Side-chain substitutions in a minibinder against DevR

A loop tyrosine stands out at one end of the binding site on DevR (DosR), the hypoxia response regulator of Mycobacterium tuberculosis. The first helix of a 70-residue minibinder meets this ring, while its second and third helices cover the rest of the site. All structures and binding effects described here are computed, not measured.

Target: MSDAPAASAEAPIRVFLLDDHEVVRRGLYDLLDAEPDIEVVGEASTAEQALARGPALRPDVAVLDVRLPDGDGITVCRELRSRMPDLACLMLTSFDDEDALLDAIMAGAAGYVLKQIKGSDLVSAVRTVATGQSMLDPATTSRLMHSLRDPETTKDPEDDRLATLSERERSVLELIGAGLTNAQIAKRLYLSEKTVKNHISRLLGKLGVERRVQAAVIAAQVHEHEHQPEHGKGRS

Starting binder: MSRLQRAKIEIKERFKKSKNKEKFDEKEDLLDQSIEVVDDGDEYGEDLKKFALNLFKKQLKELYSILENE

Backbone model:
């Protein structure tokens, strides 16, 4: 069932985008806008903007990044749905985080997908949730909830959060642990200071901490665990 | 170091002596974000990576045009 007559002929699916990463947000716009039955009606880069702009735009679907500089997209999902109970929220993240999945289910999200998803599959997900269907069906939800409650499969949440870091974010975290300033990190990694600040903000959110010093403690712990004498790279 | 990172470093060095260094500074964040999307392993899907690469190339072309008009 690929054809939604109302959406393709006279009333496209109205989509609202929330993602703080400009390139990703522009890319999502491009993917969705290419479809004749989808219209991106608004965008936001912060939770505050989404809550201020979203209701007036009356979207059918909100595509919400889970991690934001001023909060999280799951909270935005909850707040928008309280005002617009028919809104379908599709949560989008760069990593499958079991805690975020549970929180998305509890907030009433219609779907939870990774940014690694193919563009055609993202478009399909938007079309699916726009019909009022949930991609989080009872069987899938039950299996995931059961998996999350298994003590033997439950991991230290900090280790799972560390796995969500990109290679660049991990490099930034290591340098934070080494005591470098943002300017020194920027110079070392060939980035602008603004980009370093953005990476720090994102990695703090991914690690679930509010302050740089907390990240530095985590970085010291990671350094100690990864510092294996035998297979460090680079010694001749 | 990736091809995109090397290209960014090269253009940044050219702008250090330019009257238009501010023009590079205005674009640097977008360049860095584009490199992040292209280079960060499996974090992003191929369609987003392709979009980011094209955006990076467009921004780089505009910067070289600025230098050529000096």
């Amino acid at each position: 069932m690929s054809d939604a007559p109302a959406a393709s002929a006279e009333a496209p699916i109205r989509v609202f985008l929330l993602d703080d990463h400009e390139v990703v947000r522009r890319g999502l716009y491009d993917l969705l806008d290419a479809e004749p039955d989808i219209e991106v009606v608004g965008e936001a880069s912060t939770a505050e903007q989404a809550l201020a702009r979203g209701p007036a735009l009356r979207p059918d679907v909100a595509v919400l990044d889970v991690r934001l500089p001023d909060g999280d997209g799951i909270t935005v999902c909850r707040e928008l749905r309280s005002r617009m109970p028919d809104l379908a929220c599709l949560m989008l993240t760069s990593f499958d985080d079991e805690d975020a999945l549970l929180d998305a289910i509890m907030a009433g999200a219609a779907g939870y997908v990774l940014k690694q998803i193919k563009g055609s599959d993202l478009v399909s997900a938007v079309r699916t949730v726009a019909t009022g269907q949930s991609m989080l069906d009872p069987a899938t939800t039950s299996r995931l909830m059961h998996s999350l409650r298994d003590p033997e499969t439950t991991k230290d949440p900090e280790d799972d959060r560390l796995a969500t870091l990109s290679e660049r974010e991990r490099s930034v975290l290591e340098l934070i642990g080494a005591g470098l300033t943002n300017a020194q990190i920027a110079k070392r990694l060939y980035l602008s200071e603004k980009t370093v600040k953005n990476h720090i903000s994102r990695l703090l959110g991914k690690l679930g901490v509010e302050r740089r010093v907390q990240a530095a403690v985590i970085a010291a712990q990671v350094h100690e665990h990864e510092h294996q004498p035998e297979h460090g790279k680079g010694r001749s | 170091m990736s091809r995109l990172q090397r290209a960014k470093i090269e253009i940044k060095e050219r702008f250090k002596k330019s009257k238009n260094k501010e023009k590079f500074d205005e674009k640097e964040d977008l360049l860095d974000q584009s490199i992040e999307v292209v280079d960060d392993g499996d974090e992003y899907g191929e369609d987003l990576k392709k979009f980011a690469l094209n955006l990076f190339k467009k921004q780089l072309k505009e910067l070289y045009s600025i230098l050529e008009n000096e």

Each variant is made from, and compared with, the parent, meaning the best design so far. Substitutions are always in the binder and are carried forward only where stated.

(1) Aspartate 32 to leucine is paired with glutamine 33 to tryptophan. Asp32 hydrogen-bonds to target Thr195 and the Ser192 backbone, and Gln33 to target His21 and the backbone of Glu22 and Val23. In this variant, predicted recognition of the target is far poorer than in the parent. No reliable pose emerges, plausibly because neither hydrophobic replacement can reproduce those bonds.

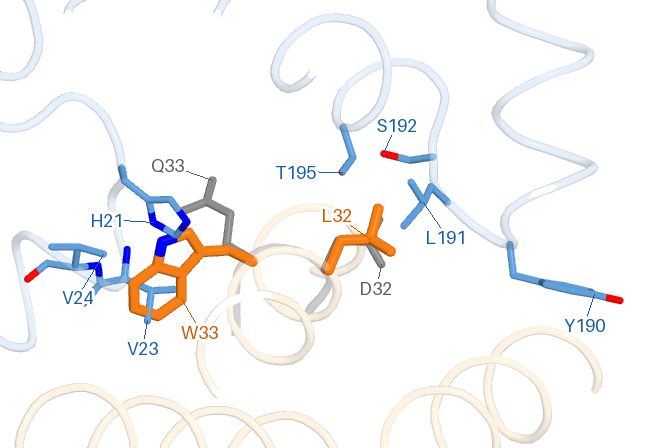
Aspartate 32 to leucine and glutamine 33 to tryptophan are overlaid on the parent's pose, with old side chains gray, new ones orange and target residues, including His21, Val23, Ser192 and Thr195, blue. Here and below, any dashes link polar atoms that lie close in one sampled model; some don't hold up in repeat predictions, and the text doesn't count them.

(2) Here isoleucine 9 to proline and alanine 52 to leucine are examined. Ile9 rests against target Tyr190, and Ala52 grazes target Val23. Predicted binding is greatly diminished, and the binder's placement becomes uncertain. Proline may disrupt the first helix, or leucine may crowd the interface.

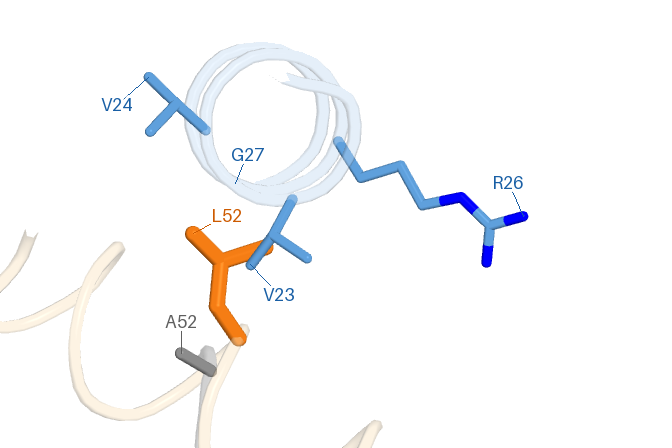
Alanine 52 to leucine is overlaid on the parent's pose near target Val23 and Gly27.

(3) Glutamate 28 to glutamine accompanies glutamate 43 to asparagine. Glu28 touches target Ser192, while Glu43 hydrogen-bonds to target Ser94 and forms salt bridges with Arg202 and Lys206. The binder ends up with better predicted binding and becomes the parent. Gln28 keeps its contact, Asn43 only brushes the target, and binder Asp29 gains a hydrogen bond to target Ser192. The lost salt bridges appear dispensable, though the contacts do not clearly explain the gain.

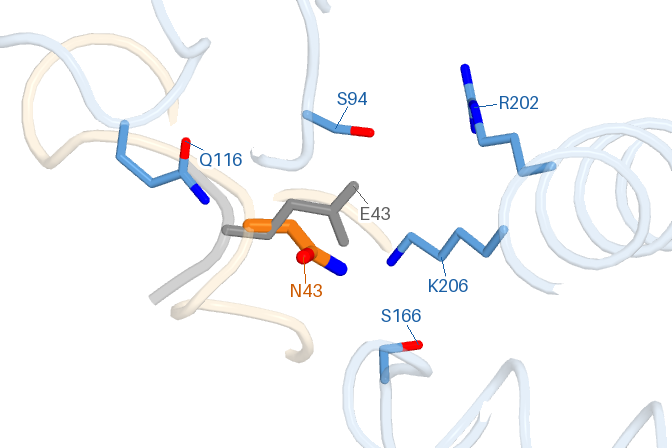
Glutamate 43 to asparagine is shown with target Ser94, Arg202 and Lys206.

(4) Aspartate 40 to proline, tyrosine 44 to histidine and phenylalanine 51 to methionine are combined. Asp40 makes only glancing contact, Tyr44 lies against target Val24 and Lys115, and Phe51 covers target Arg26, Gly27 and Asp30. In this variant, modelled recognition is far poorer, with no dependable pose. Altered ring packing or a distorted loop could be responsible.

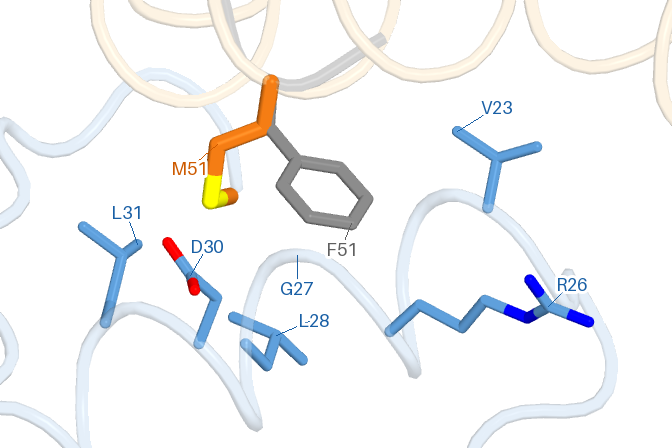
Phenylalanine 51 to methionine is overlaid on the parent's pose beside target Arg26, Gly27 and Asp30.

(5) Here phenylalanine 51 to methionine is examined with alanine 52 to valine. Phe51 lies over target Gly27 and its neighbours, and Ala52 skims target Val23. Predicted binding is sharply diminished, and no convincing pose results. Glycine leaves a flat patch on a helix, which may suit a ring better than a flexible chain, although valine could also be at fault.

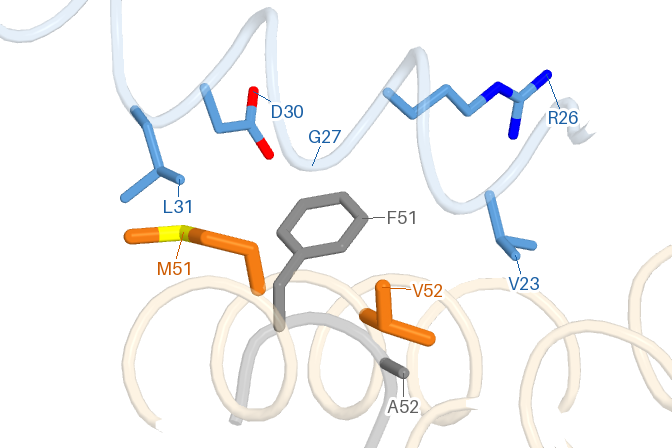
Phenylalanine 51 to methionine and alanine 52 to valine appear with target Val23, Gly27 and Asp30.

(6) Phenylalanine 15 to methionine accompanies serine 34 to alanine. Phe15 has no lasting target contact, and Ser34 just reaches target Val23. The binder ends up binding better in the model and becomes the parent. Neither replacement adds a contact, and binder Gln28 loses its packing against target Ser192. The gain may instead come from internal packing or alanine's preference for helices.

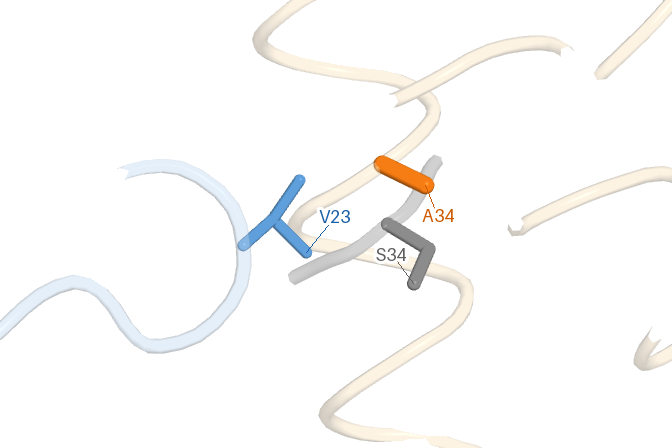
Serine 34 to alanine is shown beside target Val23.

(7) Aspartate 29 to glutamate is paired with leucine 48 to lysine. Asp29 hydrogen-bonds to target Ser192, and Leu48 sits against target Gly27. In this variant, computed recognition is much poorer, and the pose is uncertain. Lysine may bring charge into a nonpolar contact, while glutamate may overreach the hydrogen bond.

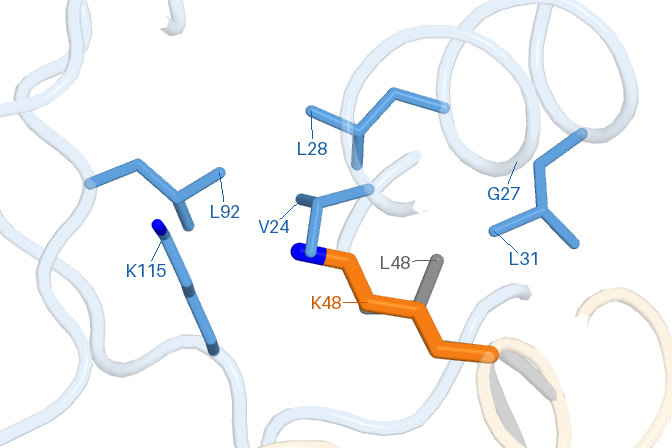
Leucine 48 to lysine is overlaid on the parent's pose near target Gly27, Leu28 and Leu31.

(8) Here lysine 27 to leucine, lysine 57 to aspartate and glutamine 59 to methionine are examined. None of the original residues consistently touches the target. Predicted binding is enhanced, and this variant becomes the parent. The replacements also lack steady contacts, but binder Gln28 regains target Ser192 and binder Leu30 loses target Arg26. An indirect effect through folding or overall charge is possible.

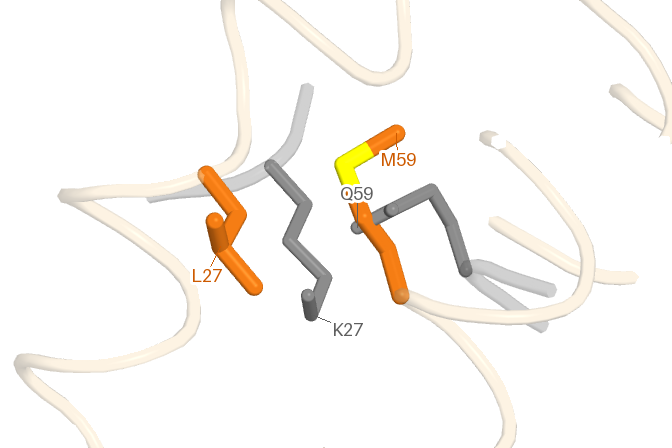
Lysine 27 to leucine and glutamine 59 to methionine are shown, with no target residue near enough to draw.

(9) Lysine 8 to phenylalanine accompanies leucine 55 to arginine. Lys8 hydrogen-bonds to the backbone of target Tyr190, and Leu55 rests on target Val23. The binder ends up with far worse predicted binding. Both replacements merely graze the target, and binder Gln5 loses its bonds to the backbone of target Leu189 and Tyr190. Losses at both the loop and the nonpolar patch probably contribute.

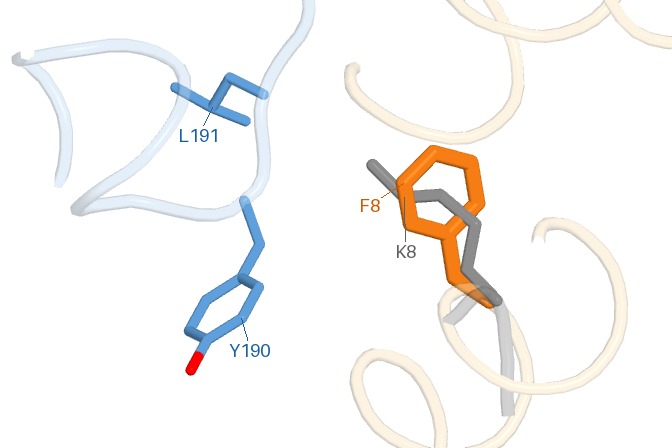
Lysine 8 to phenylalanine is shown with target Tyr190 and Leu191.

(10) Lysine 8 to glutamate is paired with glutamate 36 to leucine. Lys8 bonds to the target Tyr190 backbone, while Glu36 hydrogen-bonds to target His21, touches His199 and forms a salt bridge with Arg202. In this variant, predicted recognition is far poorer. Glu8 makes no steady contact, Leu36 only packs against target Arg202, and binder Gln5 again loses its hydrogen bonds. New salt bridges from binder Asp40 to target Arg202 and Lys206 apparently cannot compensate.

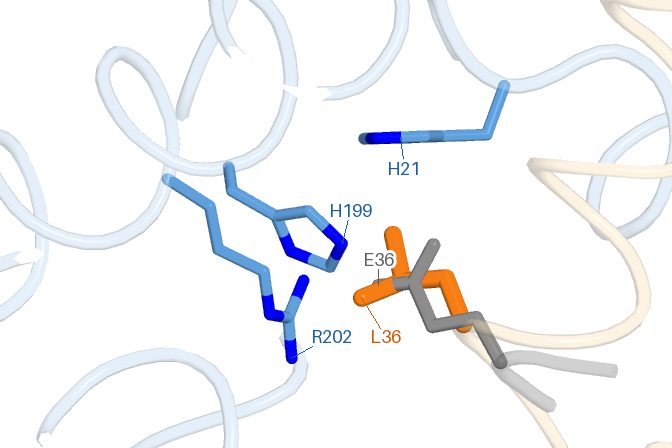
Glutamate 36 to leucine is shown with target His21, His199 and Arg202.

(11) Here lysine 8 to asparagine, alanine 34 to threonine and leucine 55 to phenylalanine are examined. Lys8 bonds to the target Tyr190 backbone, while Ala34 lightly and Leu55 more fully contact target Val23. Modelled binding is greatly diminished. Phe55 spreads across target Glu22, Val23 and Arg26, but Asn8 loses contact and binder Gln5 loses its hydrogen bonds. Lysine's long reach as a donor may help hold the first helix against the target loop.

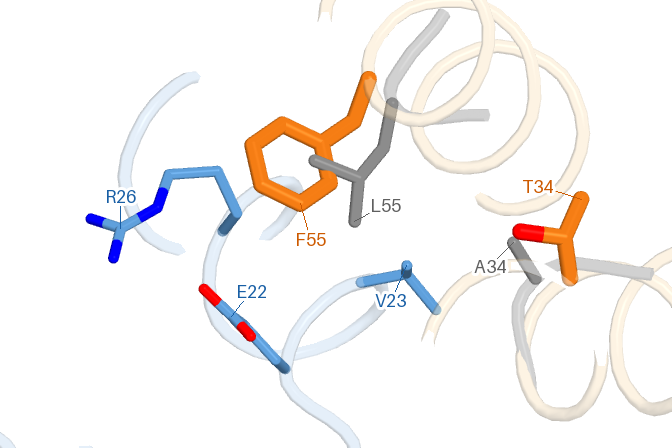
Leucine 55 to phenylalanine and alanine 34 to threonine appear near target Glu22, Val23 and Arg26, with the parent overlaid on the variant's pose.

(12) Tyrosine 44 to phenylalanine accompanies leucine 55 to asparagine. Tyr44 contacts target Val24 and Lys115, and Leu55 contacts target Val23. The binder ends up with much worse computed binding and no trustworthy pose. Polar asparagine probably suits the valine poorly, though the missing tyrosine hydroxyl may also matter.

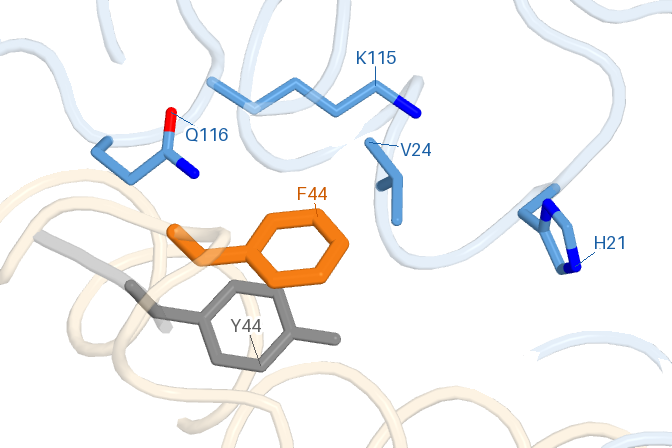
Tyrosine 44 to phenylalanine is shown with target Val24 and Lys115.

(13) Glutamine 5 to tryptophan is paired with aspartate 29 to serine. Gln5 bonds to the backbone of target Leu189 and Tyr190, while Asp29 bonds to target Ser192 and touches Lys194. In this variant, predicted recognition is poorer. Trp5 packs against target Tyr190 without hydrogen bonding, binder Met1 loses that tyrosine, and Ser29 makes only faint contact. These losses seem to outweigh a bond gained between binder Gln33 and target His21.

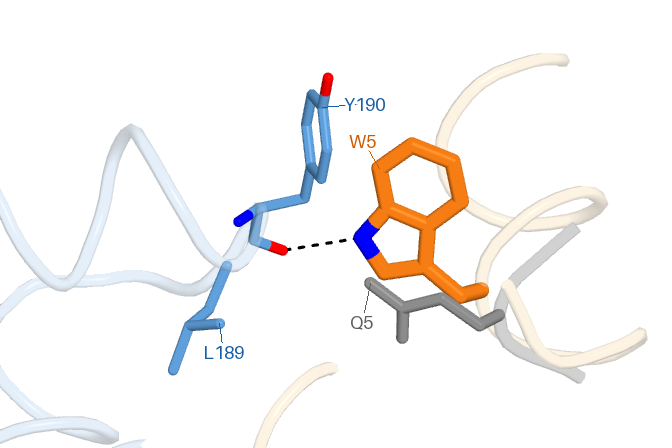
Glutamine 5 to tryptophan is shown with target Leu189 and Tyr190.

(14) Here methionine 1 to tryptophan and alanine 34 to valine are examined. Met1 leans on target Tyr190, and Ala34 grazes target Val23. Expected binding is strongly diminished. Both replacements pack against those same partners, but binder Gln5 loses its bond to the target Leu189 backbone. Added bulk may shift the binder, although the contacts hardly explain so large a drop.

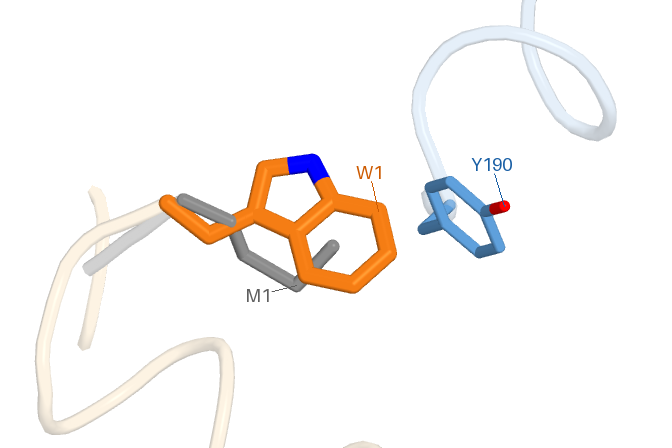
Methionine 1 to tryptophan is shown beside target Tyr190.

(15) Tyrosine 44 to asparagine accompanies aspartate 47 to histidine. Tyr44 lies against target Val24 and Lys115, while Asp47 touches target Leu31 and bonds to the Gly119 backbone. The binder ends up with far worse predicted binding and cannot be placed reliably. Loss of the large ring, the compact acceptor or both is a likely cause.

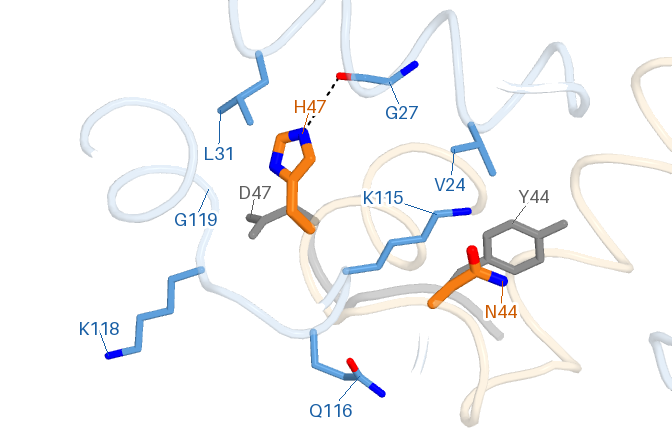
Tyrosine 44 to asparagine and aspartate 47 to histidine are overlaid on the parent's pose near target Val24, Leu31, Lys115 and Gly119.

(16) Aspartate 42 to leucine is paired with phenylalanine 51 to leucine. The Asp42 backbone bonds to target Gln116, and Phe51 covers target Val23, Arg26, Gly27 and Asp30. In this variant, modelled recognition is far poorer. Leu42 keeps the backbone bond, while Leu51 gains target Leu31 but loses Val23 and Arg26. Leucine may therefore cover this helix less effectively than the ring.

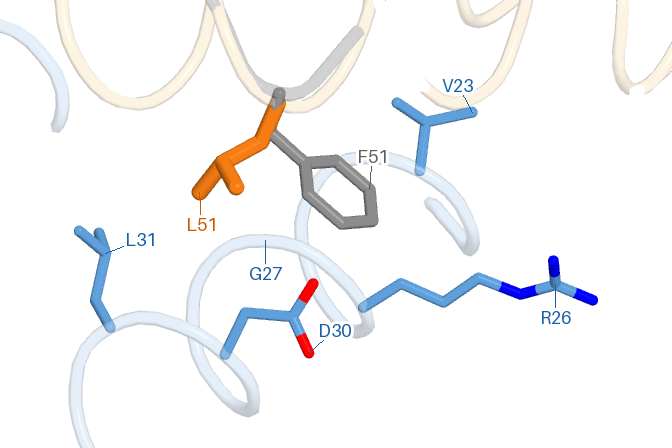
Phenylalanine 51 to leucine is shown with target Val23, Arg26, Gly27, Asp30 and Leu31.

(17) Here glutamine 5 to phenylalanine, aspartate 32 to glutamate and phenylalanine 51 to leucine are examined. Gln5 and Asp32 bond to the backbone of the target loop spanning Leu189 to Ser192, and Phe51 covers the helix around target Gly27. Predicted binding is greatly diminished, with no credible pose. Disturbing the loop and helix contacts together is a plausible reason.

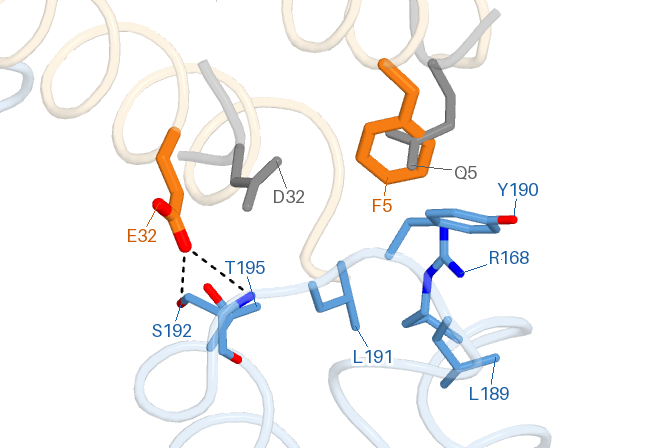
Glutamine 5 to phenylalanine and aspartate 32 to glutamate are overlaid on the parent's pose near target Leu189, Tyr190, Ser192 and Thr195.

The best design is variant 8, which also carries the substitutions of variants 3 and 6 and is predicted to bind far better than the starting binder.

Final binder: MSRLQRAKIEIKERMKKSKNKEKFDELQDLLDQAIEVVDDGDNYGEDLKKFALNLFDKMLKELYSILENE

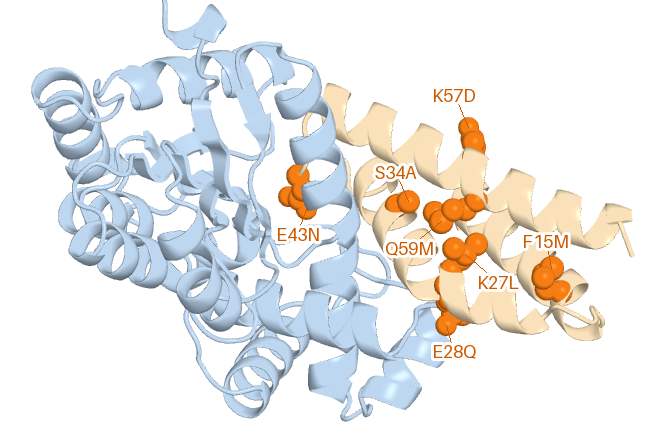
The final complex is shown with the target pale blue, the binder pale orange and side chains that differ from the start as orange spheres.

Because substitutions always come in groups, preferences at single positions remain inferences. At the target's Tyr190 loop, the predictions favor polar side chains that reach the backbone, namely binder Gln5, Lys8 and Asp32, with Met1 and Ile9 against the ring. Nearby, binder Asp29 bonds to target Ser192, binder Gln33 to the target Glu22 and Val23 backbone, and binder Glu36 to target His21 and Arg202. Along the target helix bearing Val23 and Gly27, they favor aromatic binder residues Tyr44 and Phe51, aliphatic Leu48 and Leu55, and small alanines at 34 and 52, with binder Asp47 bonding to the target Gly119 backbone.

The predictions disfavor trading these hydrogen bonds for hydrophobic bulk, replacing the binder's Phe51 ring, putting polar or charged groups at its two leucine positions, and placing proline in its first helix. They favor keeping the central contacts intact while adjusting residues at the edge of the interface or away from it.